The site on this DUF2383 domain-containing protein from Emticicia poses a mixed chemical problem. A largely helical surface sets acidic side chains beside a greasy patch of leucine, methionine, tryptophan and valine. A binder, here a nanobody, has to cover the nonpolar area while finding partners for the charges it shields from water.

Target sequence: METEKIARELNYLIIHNLDAQEAYIEAAGSTASKDMRDAMLSEAEKRGSFARELQREVKALGEEVAEDVSLAAMWKNVMQGIRGWFRKPTDVRLVEECRQGDDETIVAYDTVLQLGEKFMPSSIYNIIIKQRKEIGLTYQALIKYHEQQLAH

Starting nanobody: QVQLVESGGGLVQAGASLRLSCAASGSIDYTVRYIMGWYRQAPGKQRELVAAISSSGAKTNYADSVKGRFTISRDRAKNMVYLQMNSLKPEDTAVYYCNFYMNKKGEEYQSWGQGTQVTVSS

Predicted starting complex, target first:
Amino acid sequence: METEKIARELNYLIIHNLDAQEAYIEAAGSTASKDMRDAMLSEAEKRGSFARELQREVKALGEEVAEDVSLAAMWKNVMQGIRGWFRKPTDVRLVEECRQGDDETIVAYDTVLQLGEKFMPSSIYNIIIKQRKEIGLTYQALIKYHEQQLAH
Amino acid sequence: QVQLVESGGGLVQAGASLRLSCAASGSIDYTVRYIMGWYRQAPGKQRELVAAISSSGAKTNYADSVKGRFTISRDRAKNMVYLQMNSLKPEDTAVYYCNFYMNKKGEEYQSWGQGTQVTVSS
């Protein structure tokens, strides 16, 4: 039955969005810029809504939804052995980390979309297309920010 | 539950490059986050974290001694994690180990590879 295969791909995208949400929340908490903080929090909310939208589709298929286990807590446990991991990153580095994660997210979306329109219901496929478009817009904005900082 | 096999080690001169690969097999649960990393252990020293990457790629980090020279990356389709090592120095000589870490509902799980030797001569 194809529902298990569909759910596995959706859960993969869910994890990418939850990780992105955490990254944007972390960036918002680390920057001194109010405008940057507000933009990062807005994006975090968007990624959370993408994850919830996909979770609803997994539930509608009758499949198990990906668990929301905190990446930050797991990361802290692994990083405790690295000297200096508590250093406050610059705004440029915070943006670059979000861009790197979104690059991986875009690859994940494109990989799932490459399975084709007949792999999953059209309604699910259209959800993924819309989410991919929104993520791509943010990705381009992050690239532009980085390029502007290098020009200074 | 997860088996790791490293490859790509060898003997090189200072300034050279090597690329380590870690092939993961077994039951990888895509509904759970996990972290993969590279550790190294030189003779007489403790094993130390070199680089780590989250399953989505959203987070990466490096030991200060390798920043700018080493790059960790992953390929989900092949279940591979890589460590590109550039500008190698004699102090990079060690056995390099791949590590898999996850936490599902408070239950931690780790798996280690057998290690691959990297030797950098002056």

All structures and effects on binding described here come from computation, not measurement. Residues are numbered sequentially along each chain, not by an antibody scheme.

At the start, the nanobody's Arg33 forms salt bridges with target Asp19, Glu22 and Asp68, while its Ile35, Leu49 and Tyr101 cover the greasy patch around target Val78. Each round alters the nanobody and is judged against the best design so far.

## Round 1: position 103

Swapping asparagine 103 to serine, in CDR3, leaves predicted affinity about the same. Both side chains rest against target Met74, so the amide seems to offer nothing special here. Asn103 stays.

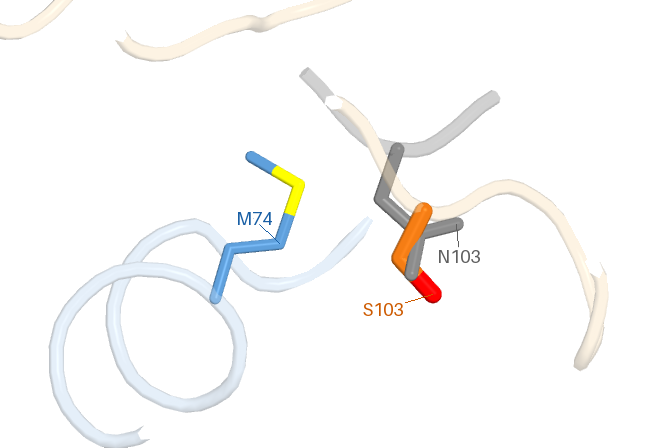
Asparagine 103 to serine beside target Met74, with the old side chain in gray, the new one in orange and target residues in blue. In every panel, a dashed line is a polar contact in that particular model; a bond that most other predictions lack is treated as absent in the text.

## Round 2: positions 56 and 105

Serine 56 to tyrosine, together with lysine 105 to leucine, is predicted to diminish binding. In CDR2, Tyr56 still meets target His16 but loses serine's hydrogen bond to Asp19. In CDR3, Leu105 gives up lysine's salt bridge to target Glu67 and only grazes the surface. Either loss of an acid's partner could be responsible, and both swaps are dropped.

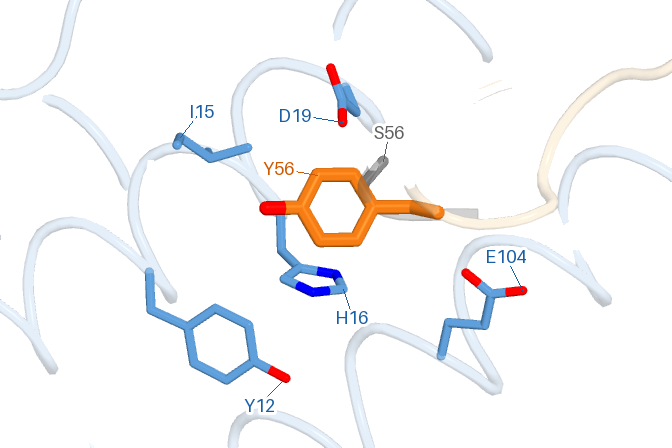
Serine 56 to tyrosine, with target Tyr12, Ile15, His16, Asp19 and Glu104.

## Round 3: position 53

Isoleucine 53 to asparagine has no clear predicted effect. Either residue at this CDR2 position merely brushes target Trp75, which may be why polarity matters little. Ile53 is retained.

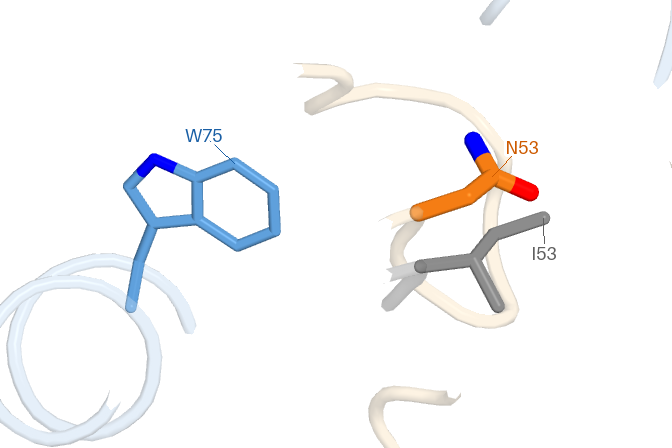
Isoleucine 53 to asparagine near target Trp75.

## Round 4: position 58

With alanine 58 changed to valine, predicted affinity increases. Alanine hardly reaches the target from CDR2, whereas valine settles against target His16, Asp19 and Gly101. Its branched side chain probably fills space left open beside the glycine. Val58 joins the best design so far.

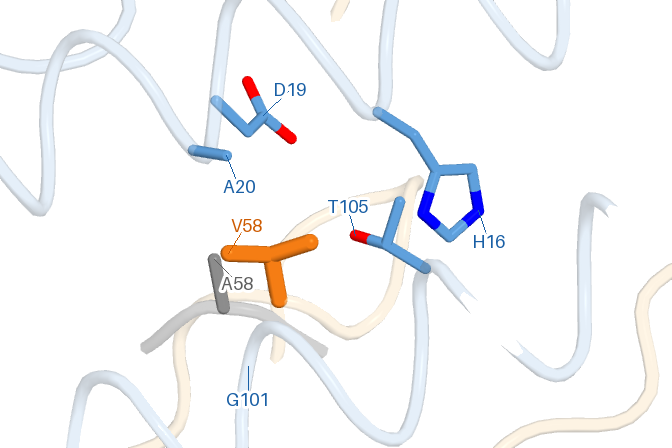
Alanine 58 to valine among target His16, Asp19, Ala20, Gly101 and Thr105.

## Round 5: position 56

Serine 56 to arginine has a strongly negative predicted effect. Arginine gains a salt bridge to target Asp19, but serine's hydrogen bond to that residue and the backbone hydrogen bond with target His16 disappear. The nanobody's Arg33 also loses target Leu18 and Glu22. A long side chain seems to unsettle a close fit, despite its complementary charge, and Ser56 stays.

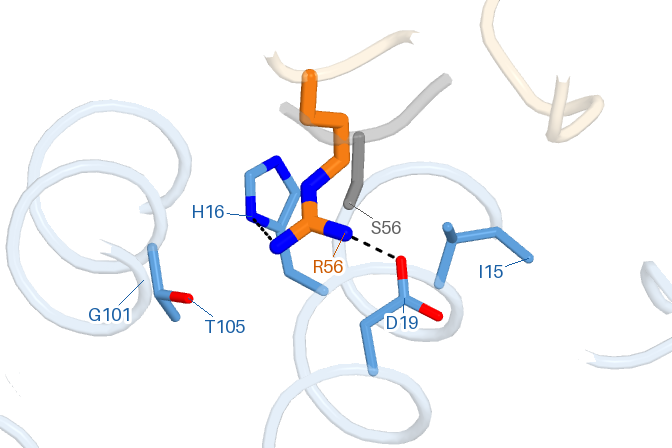
Serine 56 to arginine, with target Ile15, His16, Asp19, Gly101 and Thr105.

## Round 6: position 59

Replacing lysine 59 with histidine, also in CDR2, is predicted to diminish binding sharply. Histidine keeps contact with target Leu71 and Trp75, adding Ala23 and a hydrogen bond to Trp75, but the salt bridge to target Glu26 is gone. Shorter and mostly neutral, it probably cannot serve that acid. The swap is discarded.

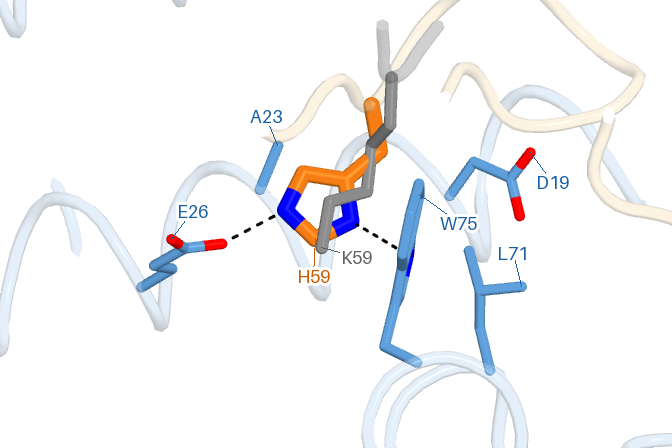
Lysine 59 to histidine, with target Asp19, Ala23, Glu26, Leu71 and Trp75.

## Round 7: position 58

Predicted affinity decreases when valine 58 becomes methionine. The new side chain keeps target Asp19 and Gly101 and trades His16 for Ala20. That exchange alone does not explain the decline, though a flexible chain may cost more to hold in place. Val58 remains.

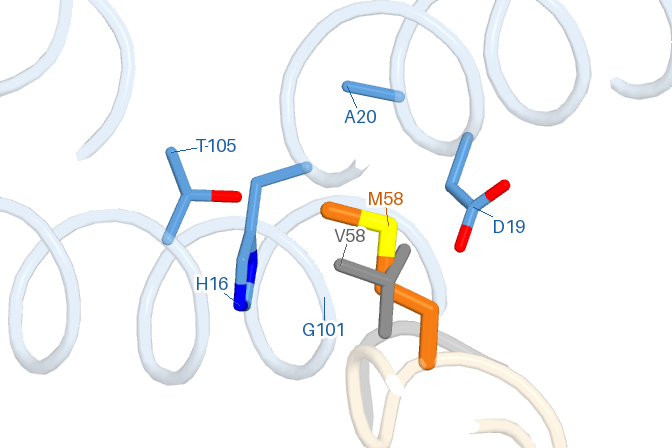
Valine 58 to methionine among target His16, Asp19, Ala20, Gly101 and Thr105.

## Round 8: positions 101 and 103

Tyrosine 101 to glutamate, paired with asparagine 103 to phenylalanine, leaves predicted binding essentially level. Both CDR3 positions still touch target Met74, although Glu101 lacks tyrosine's contact with Val78. This part of the loop may be tolerant, or the swaps may offset each other. Neither is kept.

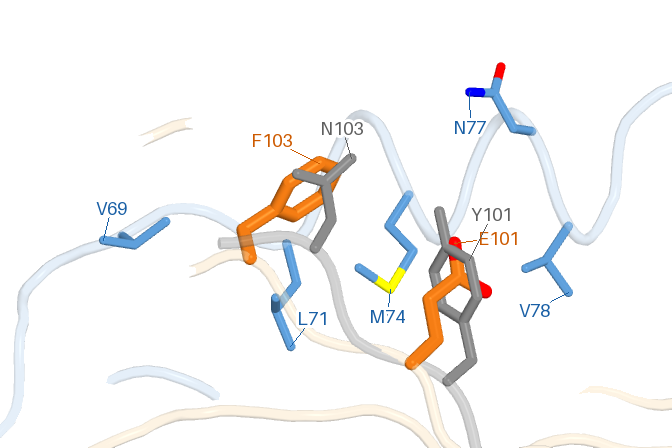
Tyrosine 101 to glutamate and asparagine 103 to phenylalanine, with target Val69, Leu71, Met74, Asn77 and Val78.

## Round 9: position 59

Lysine 59 to arginine is predicted to boost binding. Arginine preserves the salt bridge to target Glu26 and the contact with Trp75, and lies against Asp19 and Ala23 in place of Leu71. Its broad, flat guanidinium group plausibly suits this acidic helix face while supplying the charge histidine lacks. Elsewhere, the nanobody's Asp64 gains a salt bridge to target Arg87. Arg59 is carried forward.

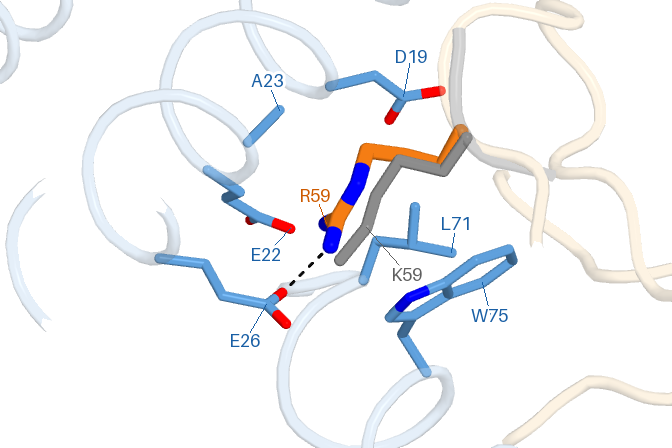
Lysine 59 to arginine, with target Asp19, Glu22, Ala23, Glu26, Leu71 and Trp75.

## Round 10: position 108

For glutamate 108 to leucine, the predicted effect is neutral. Glutamate only skims target Asn77, and leucine finds no lasting contact. This CDR3 position appears too peripheral for a greasy side chain to bury anything, and Glu108 stays.

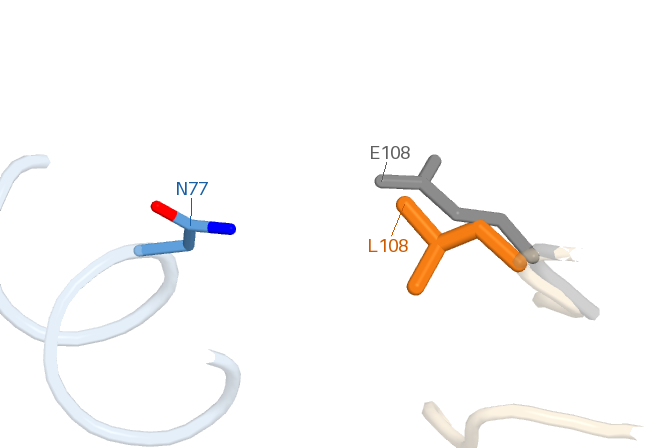
Glutamate 108 to leucine near target Asn77.

## Round 11: positions 31 and 61

Threonine 31 to tyrosine and asparagine 61 to leucine together have a positive predicted effect. In CDR1, threonine touches target Ala66, whereas tyrosine lies along the helix at Arg8, Asn11 and Tyr12. The nanobody's neighboring Tyr30 also picks up target Glu9 and Tyr12.

In CDR2, Leu61 keeps asparagine's contacts with target Met79 and Ile82 and adds Trp75 and Val78, a natural match of nonpolar surfaces. Either swap or both could account for the gain, and both enter the best design so far.

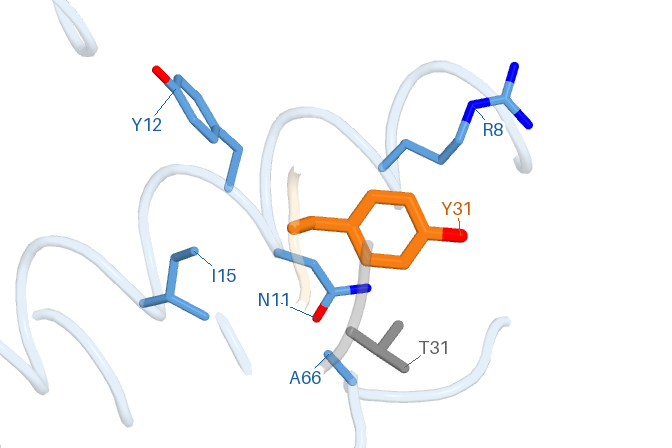
Threonine 31 to tyrosine, with the old binder laid onto the new pose beside target Arg8, Asn11, Tyr12, Ile15 and Ala66.

## Round 12: position 56

On changing serine 56 to lysine, predicted affinity decreases steeply. Serine nestles against target Ile15 and His16 and hydrogen bonds to Asp19. The lysine variant yields no reliable binding arrangement, so its contacts cannot be read. Crowding is a reasonable inference, consistent with the arginine and tyrosine variants. Ser56 is retained.

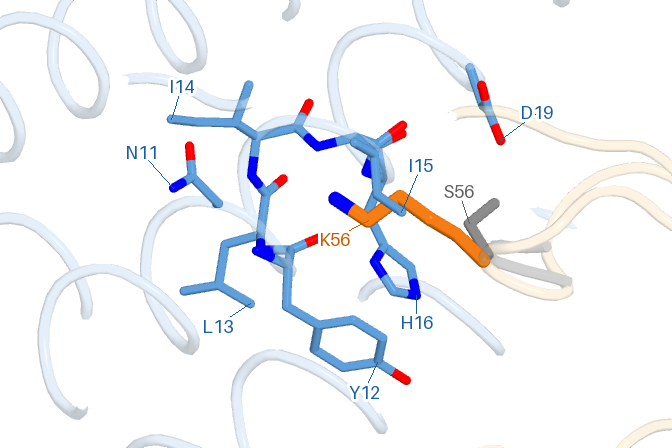
Serine 56 to lysine, with the variant laid onto the earlier design's pose beside target Asn11 through His16 and Asp19.

## Round 13: position 58

Valine 58 to tyrosine makes little difference to predicted affinity. The ring leaves target His16 but reaches Ala23 and Asp102, hydrogen bonding to the latter. Meanwhile, the nanobody's Tyr31 shifts from target Arg8 and Tyr12 toward Glu64 and Ala66. Gains and losses may cancel, and bulk alone seems not to explain methionine's poorer showing. Val58 stays.

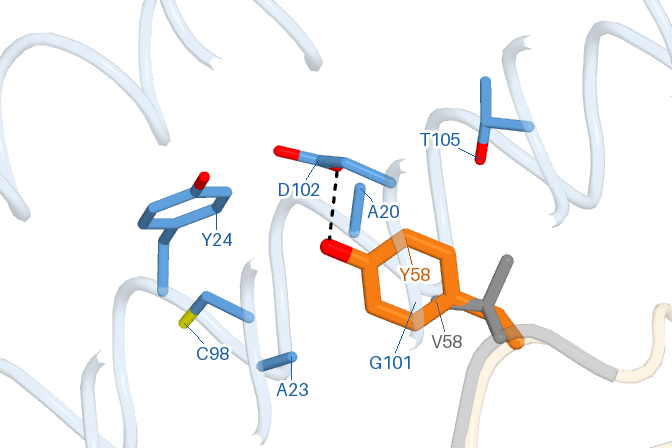
Valine 58 to tyrosine, with target Ala20, Ala23, Tyr24, Cys98, Gly101, Asp102 and Thr105.

## Round 14: position 52

The predicted effect of alanine 52 to tyrosine is negative. At this CDR2 position alanine touches target Trp75, and tyrosine extends to Val78 as well. However, the nanobody's Ile35 and Tyr101 both lose Val78, suggesting that the ring displaces packing already in place. The swap is dropped.

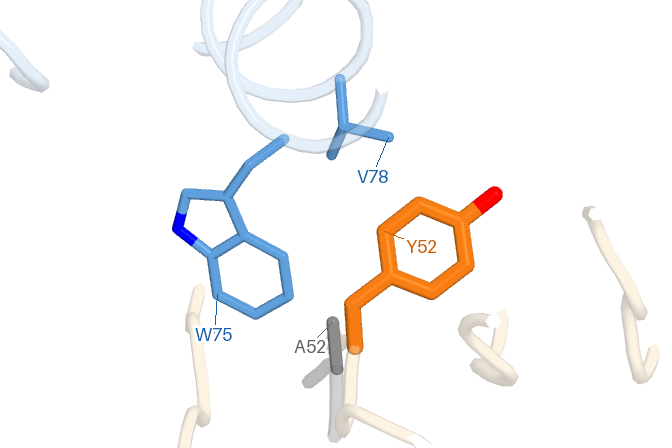
Alanine 52 to tyrosine against target Trp75 and Val78.

## Round 15: position 59

Returning arginine 59 to lysine is predicted to diminish binding. Lysine keeps target Glu26 and Trp75 and regains Leu71, but gives up Asp19 and Ala23. The nanobody's Ser54 also loses its hydrogen bond to target Asp19. With charge unchanged, this suggests that arginine's shape matters too, and Arg59 remains.

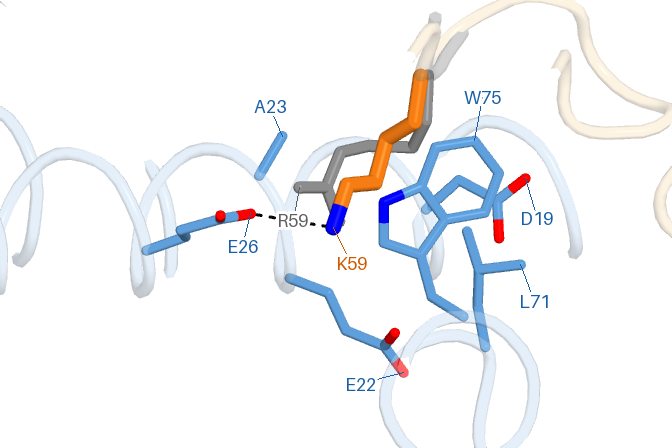
Arginine 59 to lysine, with target Asp19, Glu22, Ala23, Glu26, Leu71 and Trp75.

## What this target wants

The best design overall comes from round 11 and carries Tyr31, Val58, Arg59 and Leu61. It is predicted to bind far better than the starting nanobody, with a confidently modelled interface.

Final nanobody: QVQLVESGGGLVQAGASLRLSCAASGSIDYYVRYIMGWYRQAPGKQRELVAAISSSGVRTLYADSVKGRFTISRDRAKNMVYLQMNSLKPEDTAVYYCNFYMNKKGEEYQSWGQGTQVTVSS

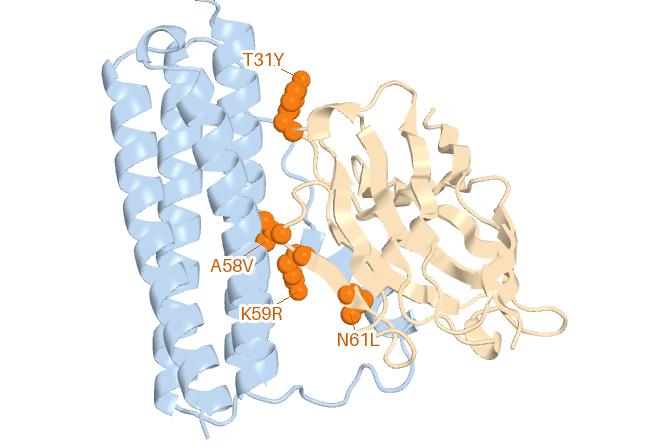
The whole final complex, with the target in pale blue, the binder in pale orange and side chains that differ from the start as orange spheres.

The predictions favor a precisely fitted CDR2. Position 56 does best as a small serine that hydrogen bonds to target Asp19. Position 58 suits valine beside target Gly101, with tyrosine comparable and alanine or methionine poorer. Position 59 needs a positive charge reaching target Glu26, preferably arginine. Tyr31 on the helix around target Tyr12 and Leu61 on the greasy patch are favored as a pair.

The nanobody's Arg33, bridging target Asp19 and Glu22, and its Ile35 and Leu49, covering target Val78, also carry the modelled interface, though they are never varied. Swaps at positions 53, 101, 103 and 108 bring no predicted gain. The predictions argue against long or bulky side chains at 56, even oppositely charged to the target, against histidine at 59, and against a large ring at 52, where the greasy patch is already covered.